Engineer: The target is epididymal secretory protein E1 from Cyclorrhapha, with this sequence: MYRLTVMCFALLVATAAATKVSQCKNGQPFPLSVDIENCEDTPCDVHKGSTVVMKVHFLGNRDNIKSITGVVHATTLGLTVPYPLPDDVADVCSNLLYDAMCPIYETEDVVYNFNFYVDTSYPEISVKVQLNLVDENKDSVACFITDIKVRKAIS

The starting design is a 66-residue minibinder: NSENVSPAERNKLVFNLFIVLQEVERTKQEYPDMSKAEIERLIYELAEEYHLLEEMVEKLYAVFLQ

The two are predicted to dock like this:
């Protein structure tokens, strides 16, 4: 009884904070949760001149993962292109919360803190974004897809 | 067409690619009888205006001319 109650509480906390993101197409591991600030249901509204704040909770899927890089592909109107992240954003090991650090081990749960400034020159478009966290072997550790709608700046 | 383009420059080019993509799609919707030759010319002119890389222009041709 007590163990079930604790599990229910943990699930409620996760769902209250989670953004409803989609699984990547090729069976890449899915994160435990994704929390895009101010977004529960997609498409997520993102305003030019603001910072996208996102937390990706994921598990190590093998022992001794020495580095992890965030890799973005953006799709609109059937066209997919790689979208390079700034190196300081893309380096997952440098952006782990709660004093977590690489190397990461199998079943170790960590939170990647993603902060991305949306420049005011961004077009106001709808885009499907795939974020794939890849290790030093280019193998996926966590991957998800979310729909983003770029909106005008809040003034 | 350089692979040594800084991340900021590449991001601007991705923005420009998506702007051109939207403009071509909008023009096709307004003028549904445009020939492939007319669409190709439109893509060429917009790619020059927005300074797209040749690889991006090839992606636009693949989307709209096939």
């Amino acid at each position: 009884m007590y163990r079930l109650t604790v599990m229910c509480f943990a699930l409620l906390v996760a769902t209250a904070a989670a953004t409803k993101v989609s699984q990547c197409k090729n069976g890449q591991p899915f994160p435990l949760s994704v929390d895009i600030e101010n977004c529960e249901d997609t498409p997520c509204d993102v305003h030019k001149g603001s910072t996208v704040v996102m937390k990706v909770h994921f598990l190590g899927n093998r022992d001794n993962i020495k580095s992890i890089t965030g890799v973005v592909h953006a799709t609109t109107l059937g066209l997919t292109v790689p979208y390079p992240l700034p190196d300081d954003v893309a380096d997952v090991c440098s952006n782990l919360l709660y004093d977590a650090m690489c190397p990461i081990y199998e079943t170790e749960d960590v939170v990647y803190n993603f902060n991305f400034y949306v420049d005011t020159s961004y077009p106001e478009i709808s885009v499907k974004v795939q974020l794939n966290l890849v290790d030093e072997n280019k193998d996926s550790v966590a991957c998800f897809i979310t729909d983003i709608k770029v909106r005008k700046a809040i003034s | 067409n350089s692979e040594n383009v800084s991340p900021a420059e590449r991001n601007k080019l991705v923005f420009n690619l998506f702007i051109v993509l939207q403009e071509v799609e909008r023009t096709k919707q307004e003028y549904p009888d445009m020939s492939k030759a007319e669409i190709e010319r439109l893509i060429y002119e917009l790619a020059e205006e927005y300074h797209l890389l040749e690889e991006m222009v090839e992606k636009l041709y693949a989307v709209f001319l096939q």

How does it sit on the target?

Analyst: Every structure and effect here comes from a computer model's assessment of the interface, not from measurement. The binder's first helix lies across a largely nonpolar patch of strands and loops. Its Phe18 rests against target Ala74, Thr76, Val81 and Ile125, while its Phe15 meets target Tyr83, Tyr122 and Pro123. From the third helix, binder Lys59 and Val63 reach target Leu79.

Engineer: Call the best design at each point the parent sequence. What does p.Pro7Phe + p.Phe18Asn do?

Analyst: That design ranks far lower. Binder Pro7 has no stable contact in the parent sequence, whereas Phe18 covers four target residues, and the variant cannot be placed reliably. Putting a small polar amide on that nonpolar patch is the likelier cause, though the edits are not separated.

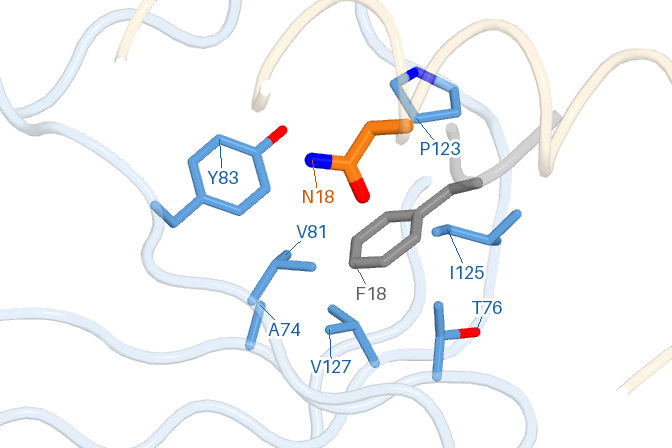
Binder edit p.Phe18Asn, with the old side chain gray, the new one orange, and target residues including Ala74, Thr76, Val81 and Ile125 blue. Here and below, any dashes link polar atoms that lie close in one sampled model; the description keeps to bonds found in a majority of the models.

Engineer: And p.Phe15Met + p.Leu21Met?

Analyst: It ranks about level with the parent sequence, which stays. Binder Met21 keeps leucine's contacts with target Thr76, Leu77 and Leu79, while Met15 holds target Tyr83 and Tyr122 but loses Pro123. Elsewhere, binder Gln22 gains a hydrogen bond to the target's Glu124 backbone, and binder Lys59 leaves target Val81. Flexible, nonpolar methionine seems an adequate substitute.

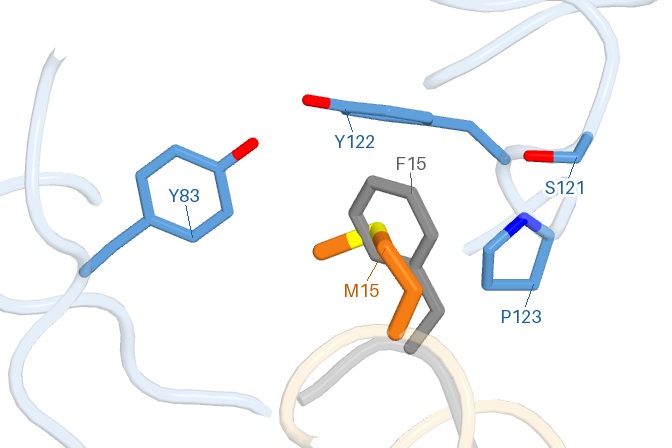
Binder edit p.Phe15Met beside target Tyr83, Ser121, Tyr122 and Pro123.

Engineer: How about p.Phe15Tyr + p.Phe18Ile?

Analyst: This one ranks lower, and its position on the target is uncertain. Tyrosine adds a hydroxyl near target Tyr83 and Tyr122, while isoleucine offers less surface than the ring that lay on target Val81 and Ile125. Either could be responsible.

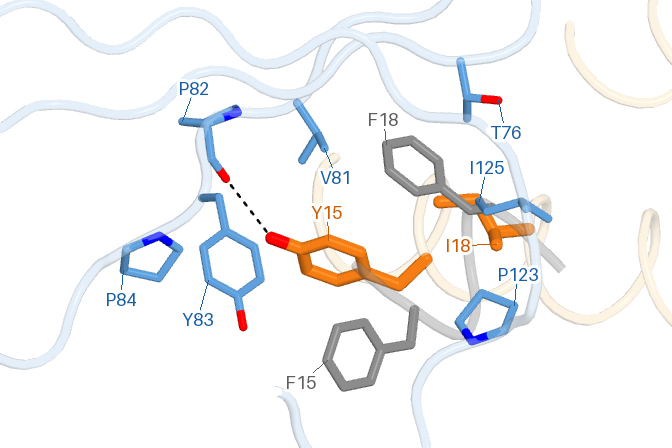
Binder edits p.Phe15Tyr + p.Phe18Ile near target Thr76, Val81, Tyr83 and Ile125.

Engineer: What happens with p.Lys59Phe?

Analyst: The design ranks much lower. In the parent sequence, this third-helix lysine lies against target Leu79 and Val81; with phenylalanine, no dependable arrangement emerges. A rigid ring may not fit where a slender, flexible chain does, or the charge may matter.

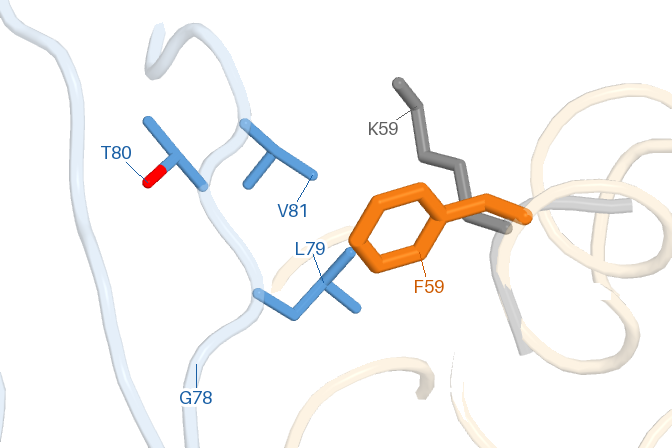
Binder edit p.Lys59Phe, overlaid on the parent sequence's pose, with target Gly78, Leu79, Thr80 and Val81.

Engineer: Where does p.Arg10Lys + p.Glu25Gly land?

Analyst: Lower than the parent sequence. Binder Arg10 has no lasting contact to lose, but Glu25 leans on target Leu77. Glycine removes that side chain and tends to loosen helices, a plausible explanation, although the variant's placement is too uncertain to confirm it.

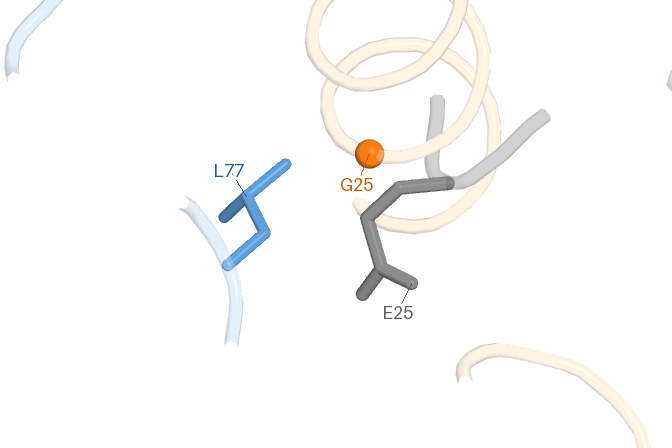
Binder edit p.Glu25Gly next to target Leu77.

Engineer: What about p.Phe18Tyr + p.Glu25Thr?

Analyst: It ranks lower, without a trustworthy pose. Tyrosine brings a hydroxyl to the mostly nonpolar patch around target Ala74 and Val81, and threonine has less reach toward target Leu77 than glutamate. The cost could come from either or both.

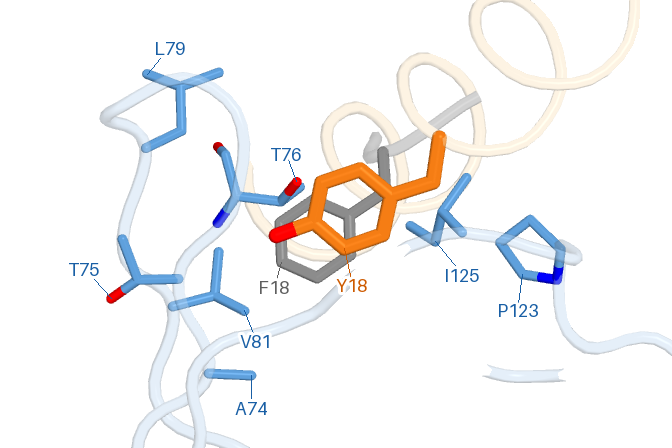
Binder edit p.Phe18Tyr among target Ala74, Thr76, Val81 and Ile125.

Engineer: And p.Gln22Tyr?

Analyst: That ranks higher and becomes the parent sequence. On the binder's first helix, Gln22 touches only target Ile125. Tyr22 lies against target Thr76, Leu77 and Ile125, and hydrogen-bonds to Thr76 and the Ser126 backbone. Binder Phe15 also picks up target Asp119 and Ser121. A broad ring with a polar tip appears to suit this mixed surface.

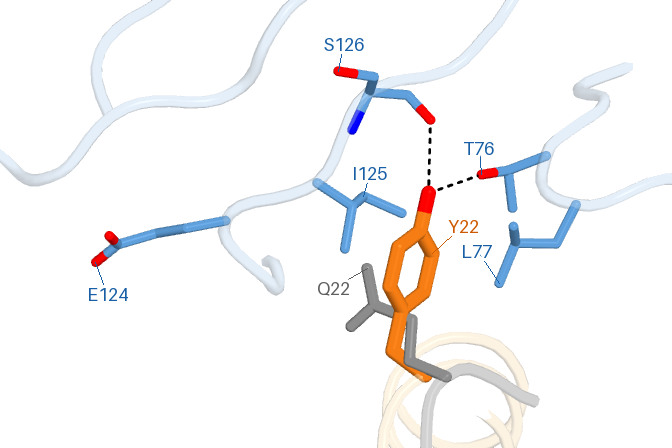
Binder edit p.Gln22Tyr with target Thr76, Leu77, Ile125 and Ser126.

Engineer: How does p.Tyr22Ile compare?

Analyst: It ranks lower. Isoleucine keeps only the contact with target Ile125, giving up both hydrogen bonds and the packing against Thr76 and Leu77. Binder Phe15 loses target Asp119 too. A short nonpolar side chain apparently cannot do all that tyrosine does.

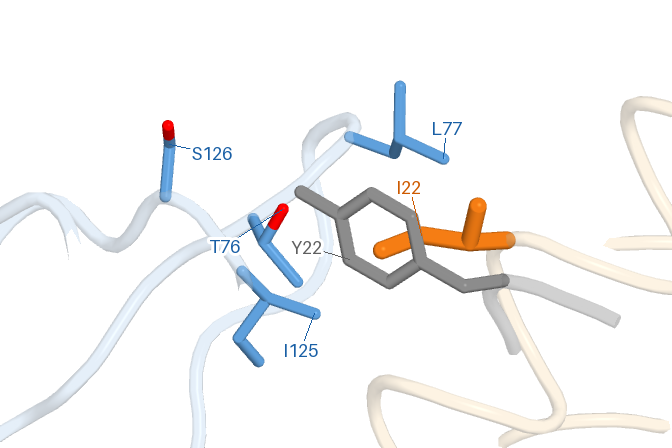
Binder edit p.Tyr22Ile facing target Thr76, Leu77, Ile125 and Ser126.

Engineer: What comes of p.Leu21Phe?

Analyst: A design that ranks far lower. Binder Leu21 fits against target Thr76, Leu77 and Leu79, and with phenylalanine the model finds no convincing placement. The larger ring may crowd this stretch and hold the first helix away.

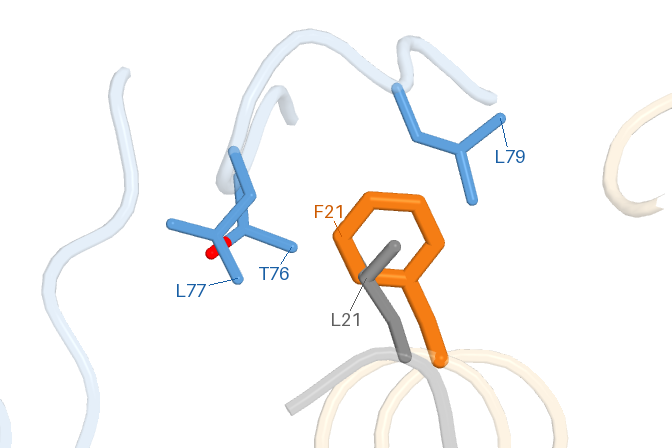
Binder edit p.Leu21Phe beside target Thr76, Leu77 and Leu79.

Engineer: And p.Ile19Phe?

Analyst: This design ranks lower. Binder Ile19 sits against target Pro123, which Phe19 only grazes, and binder Phe15 loses target Ser121. The compact branched chain seems to match this loop better than a flat ring.

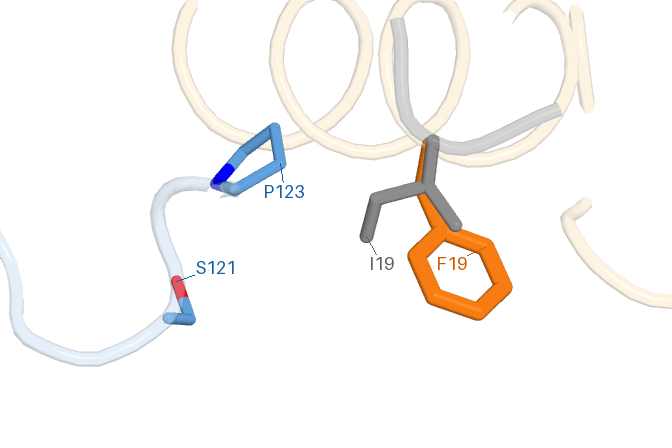
Binder edit p.Ile19Phe near target Ser121 and Pro123.

Engineer: What is the effect of p.Asn11Gly + p.Val14Asp?

Analyst: Together they rank much lower. In the parent sequence, both binder residues touch target Tyr83, and Asn11 also meets target Pro84 and hydrogen-bonds to its backbone. The variant has no reliable pose. Glycine removes a bonding side chain, aspartate puts charge against an aromatic ring, and neither favors a helix, so both may contribute.

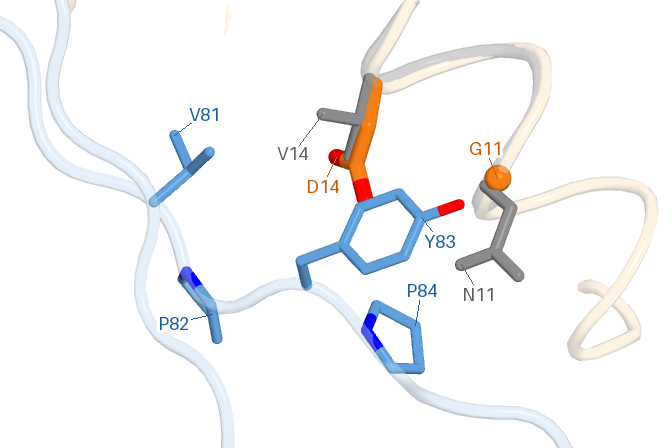
Binder edits p.Asn11Gly + p.Val14Asp, overlaid on the parent sequence's pose, with target Val81, Pro82, Tyr83 and Pro84.

Engineer: How does p.Glu25Ser fare?

Analyst: It ranks far lower, and where it sits is unclear. Serine is probably too short to replace binder Glu25 against target Leu77, and it supports a helix less well. That single contact does not fully explain so large a drop.

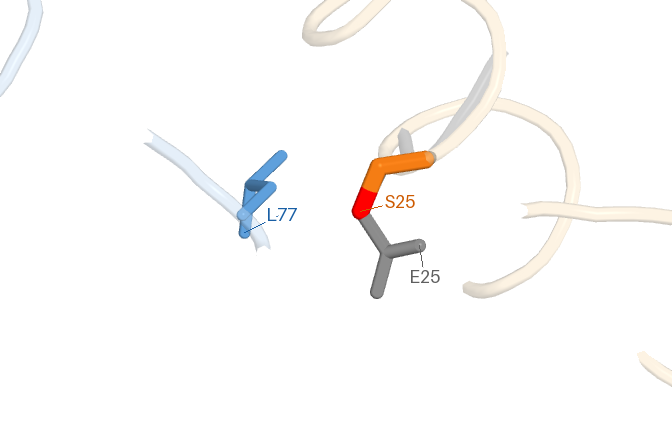
Binder edit p.Glu25Ser, overlaid on the parent sequence's pose, beside target Leu77.

Engineer: What about p.Tyr22Glu?

Analyst: The result ranks lower. Glutamate still hydrogen-bonds to target Thr76 and touches Leu77, but loses the packing on Thr76 and Ile125 and the bond to Ser126. Binder Phe15 trades target Asp119 and Ser121 for Ile125, binder Phe18 gains target Thr75, and binder Lys12 forms a salt bridge with target Asp119. These gains seem not to make up for the ring.

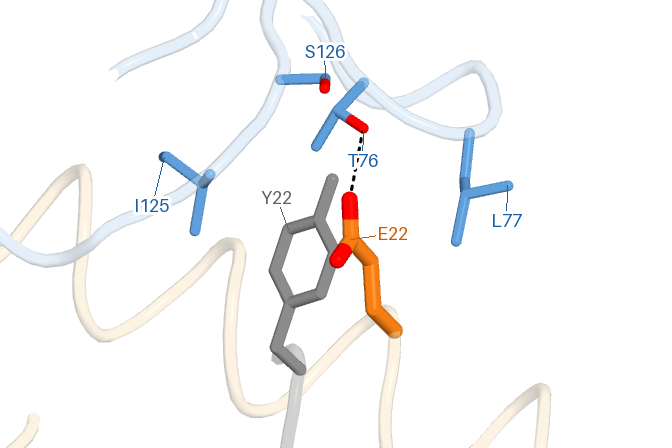
Binder edit p.Tyr22Glu with target Thr76, Leu77, Ile125 and Ser126.

Engineer: And p.Asn11Arg + p.Leu21Ala?

Analyst: It ranks far higher, and both edits join the parent sequence. Binder Arg11 keeps asparagine's contacts with target Tyr83 and Pro84, including the backbone hydrogen bond, and extends to Pro86. Binder Ala21 leaves target Thr76 and only brushes Leu77 and Leu79. Binder Pro7 now meets target Pro84, binder Leu17 meets target Val81, and binder Lys59 exchanges target Leu79 for a hydrogen bond to the Thr80 backbone. Longer reach at one position and less bulk at the other may let the binder settle differently, but neither edit can be credited alone.

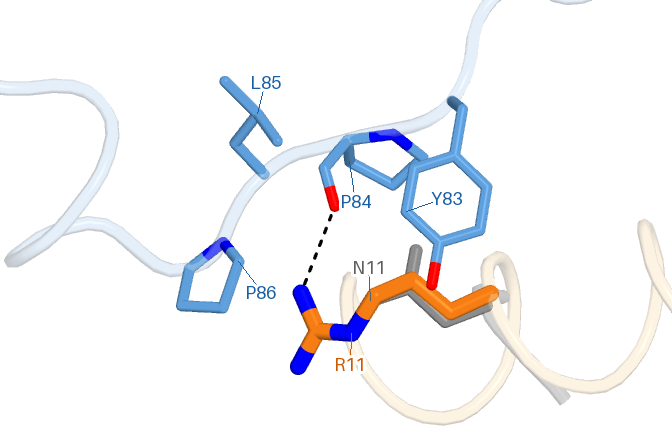
Binder edit p.Asn11Arg along target Tyr83, Pro84, Leu85 and Pro86.

Engineer: Where does p.Phe15Trp + p.Phe18Ser rank?

Analyst: Lower than the parent sequence. Binder Trp15 keeps the same target partners: Tyr83, Asp119, Tyr122 and Pro123. Binder Ser18, however, loses target Ala74 and Val81 and merely skims Thr76, Pro123 and Ile125, while binder Tyr22 loses its hydrogen bond to target Thr76. This suggests that the missing ring at position 18 is the main cost, without isolating it.

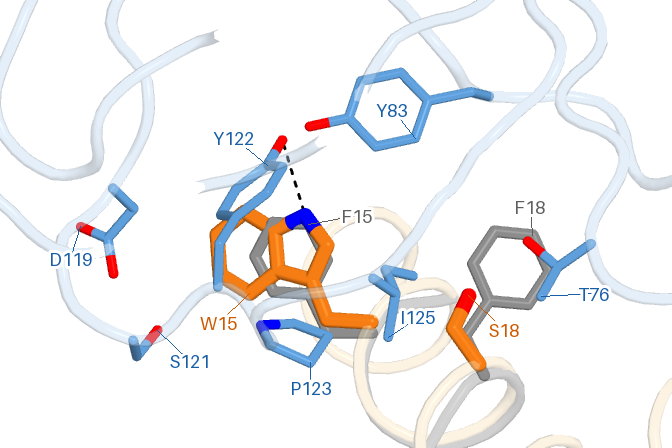
Binder edits p.Phe15Trp + p.Phe18Ser near target Thr76, Tyr83, Tyr122, Pro123 and Ile125.

Engineer: What does p.Arg10Tyr + p.Phe15Val do?

Analyst: The design ranks higher, so both edits are carried forward. Binder Arg10 touches target Pro84 in the parent sequence, and Tyr10 covers both Pro82 and Pro84. Binder Val15 retains only target Tyr122. Aromatic rings often stack well on prolines, which may outweigh the contacts lost at position 15, although valine could also help in a way the contacts do not show.

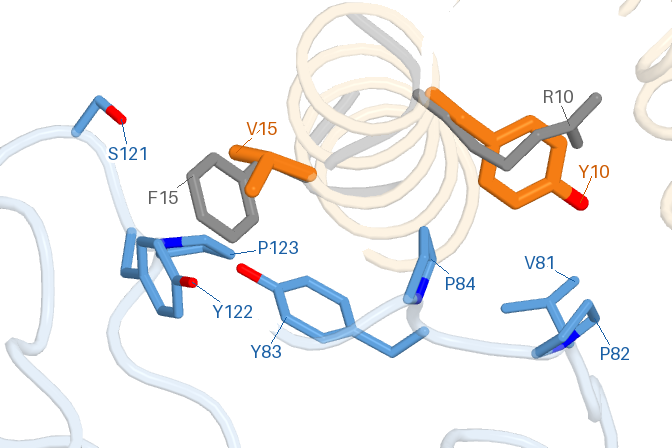
Binder edits p.Arg10Tyr + p.Phe15Val with target Pro82, Tyr83, Pro84 and Tyr122.

Engineer: Which design is best overall?

Analyst: The one carrying p.Arg10Tyr + p.Asn11Arg + p.Phe15Val + p.Leu21Ala + p.Gln22Tyr, which ranks far higher than the start and has a confidently predicted interface. Its sequence is: NSENVSPAEYRKLVVNLFIVAYEVERTKQEYPDMSKAEIERLIYELAEEYHLLEEMVEKLYAVFLQ

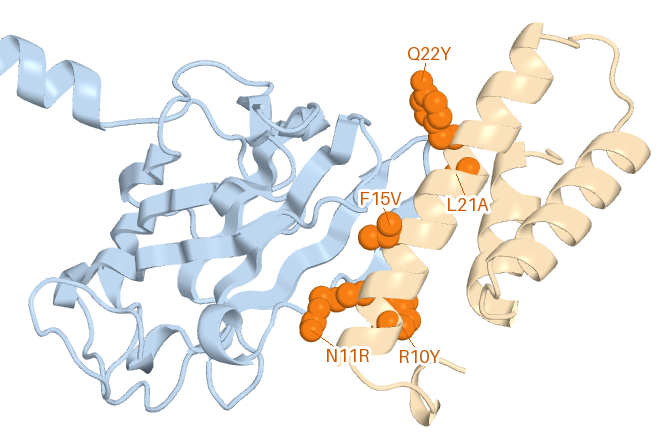
The whole final complex, with the target pale blue, the binder pale orange and side chains that differ from the start as orange spheres.

Engineer: So what does this target want from a binder?

Analyst: The predictions favor a helix with a nonpolar ring, Phe18, over target Ala74, Thr76, Val81 and Ile125. Every design replacing it ranks lower, though each carries a second edit. At binder position 22, they prefer tyrosine to glutamine, isoleucine or glutamate. In the best design it retains only target Ile125, so its hydrogen bonds may not be essential.

Along the target's Pro82 to Pro86 stretch, the favored design offers aromatic Tyr10 and long, hydrogen-bonding Arg11, with nonpolar Val14 nearby. It also keeps binder Ile19 on target Pro123, binder Glu25 on target Leu77, and binder Lys59 at target Thr80 and Val81, while its Leu60 and Val63 cover target Leu79. Binder positions 15 and 21 can be small and nonpolar, at least alongside their partner edits.

The predictions disfavor phenylalanine at binder positions 19, 21 and 59, short side chains at 25, and glycine at 11 combined with aspartate at 14.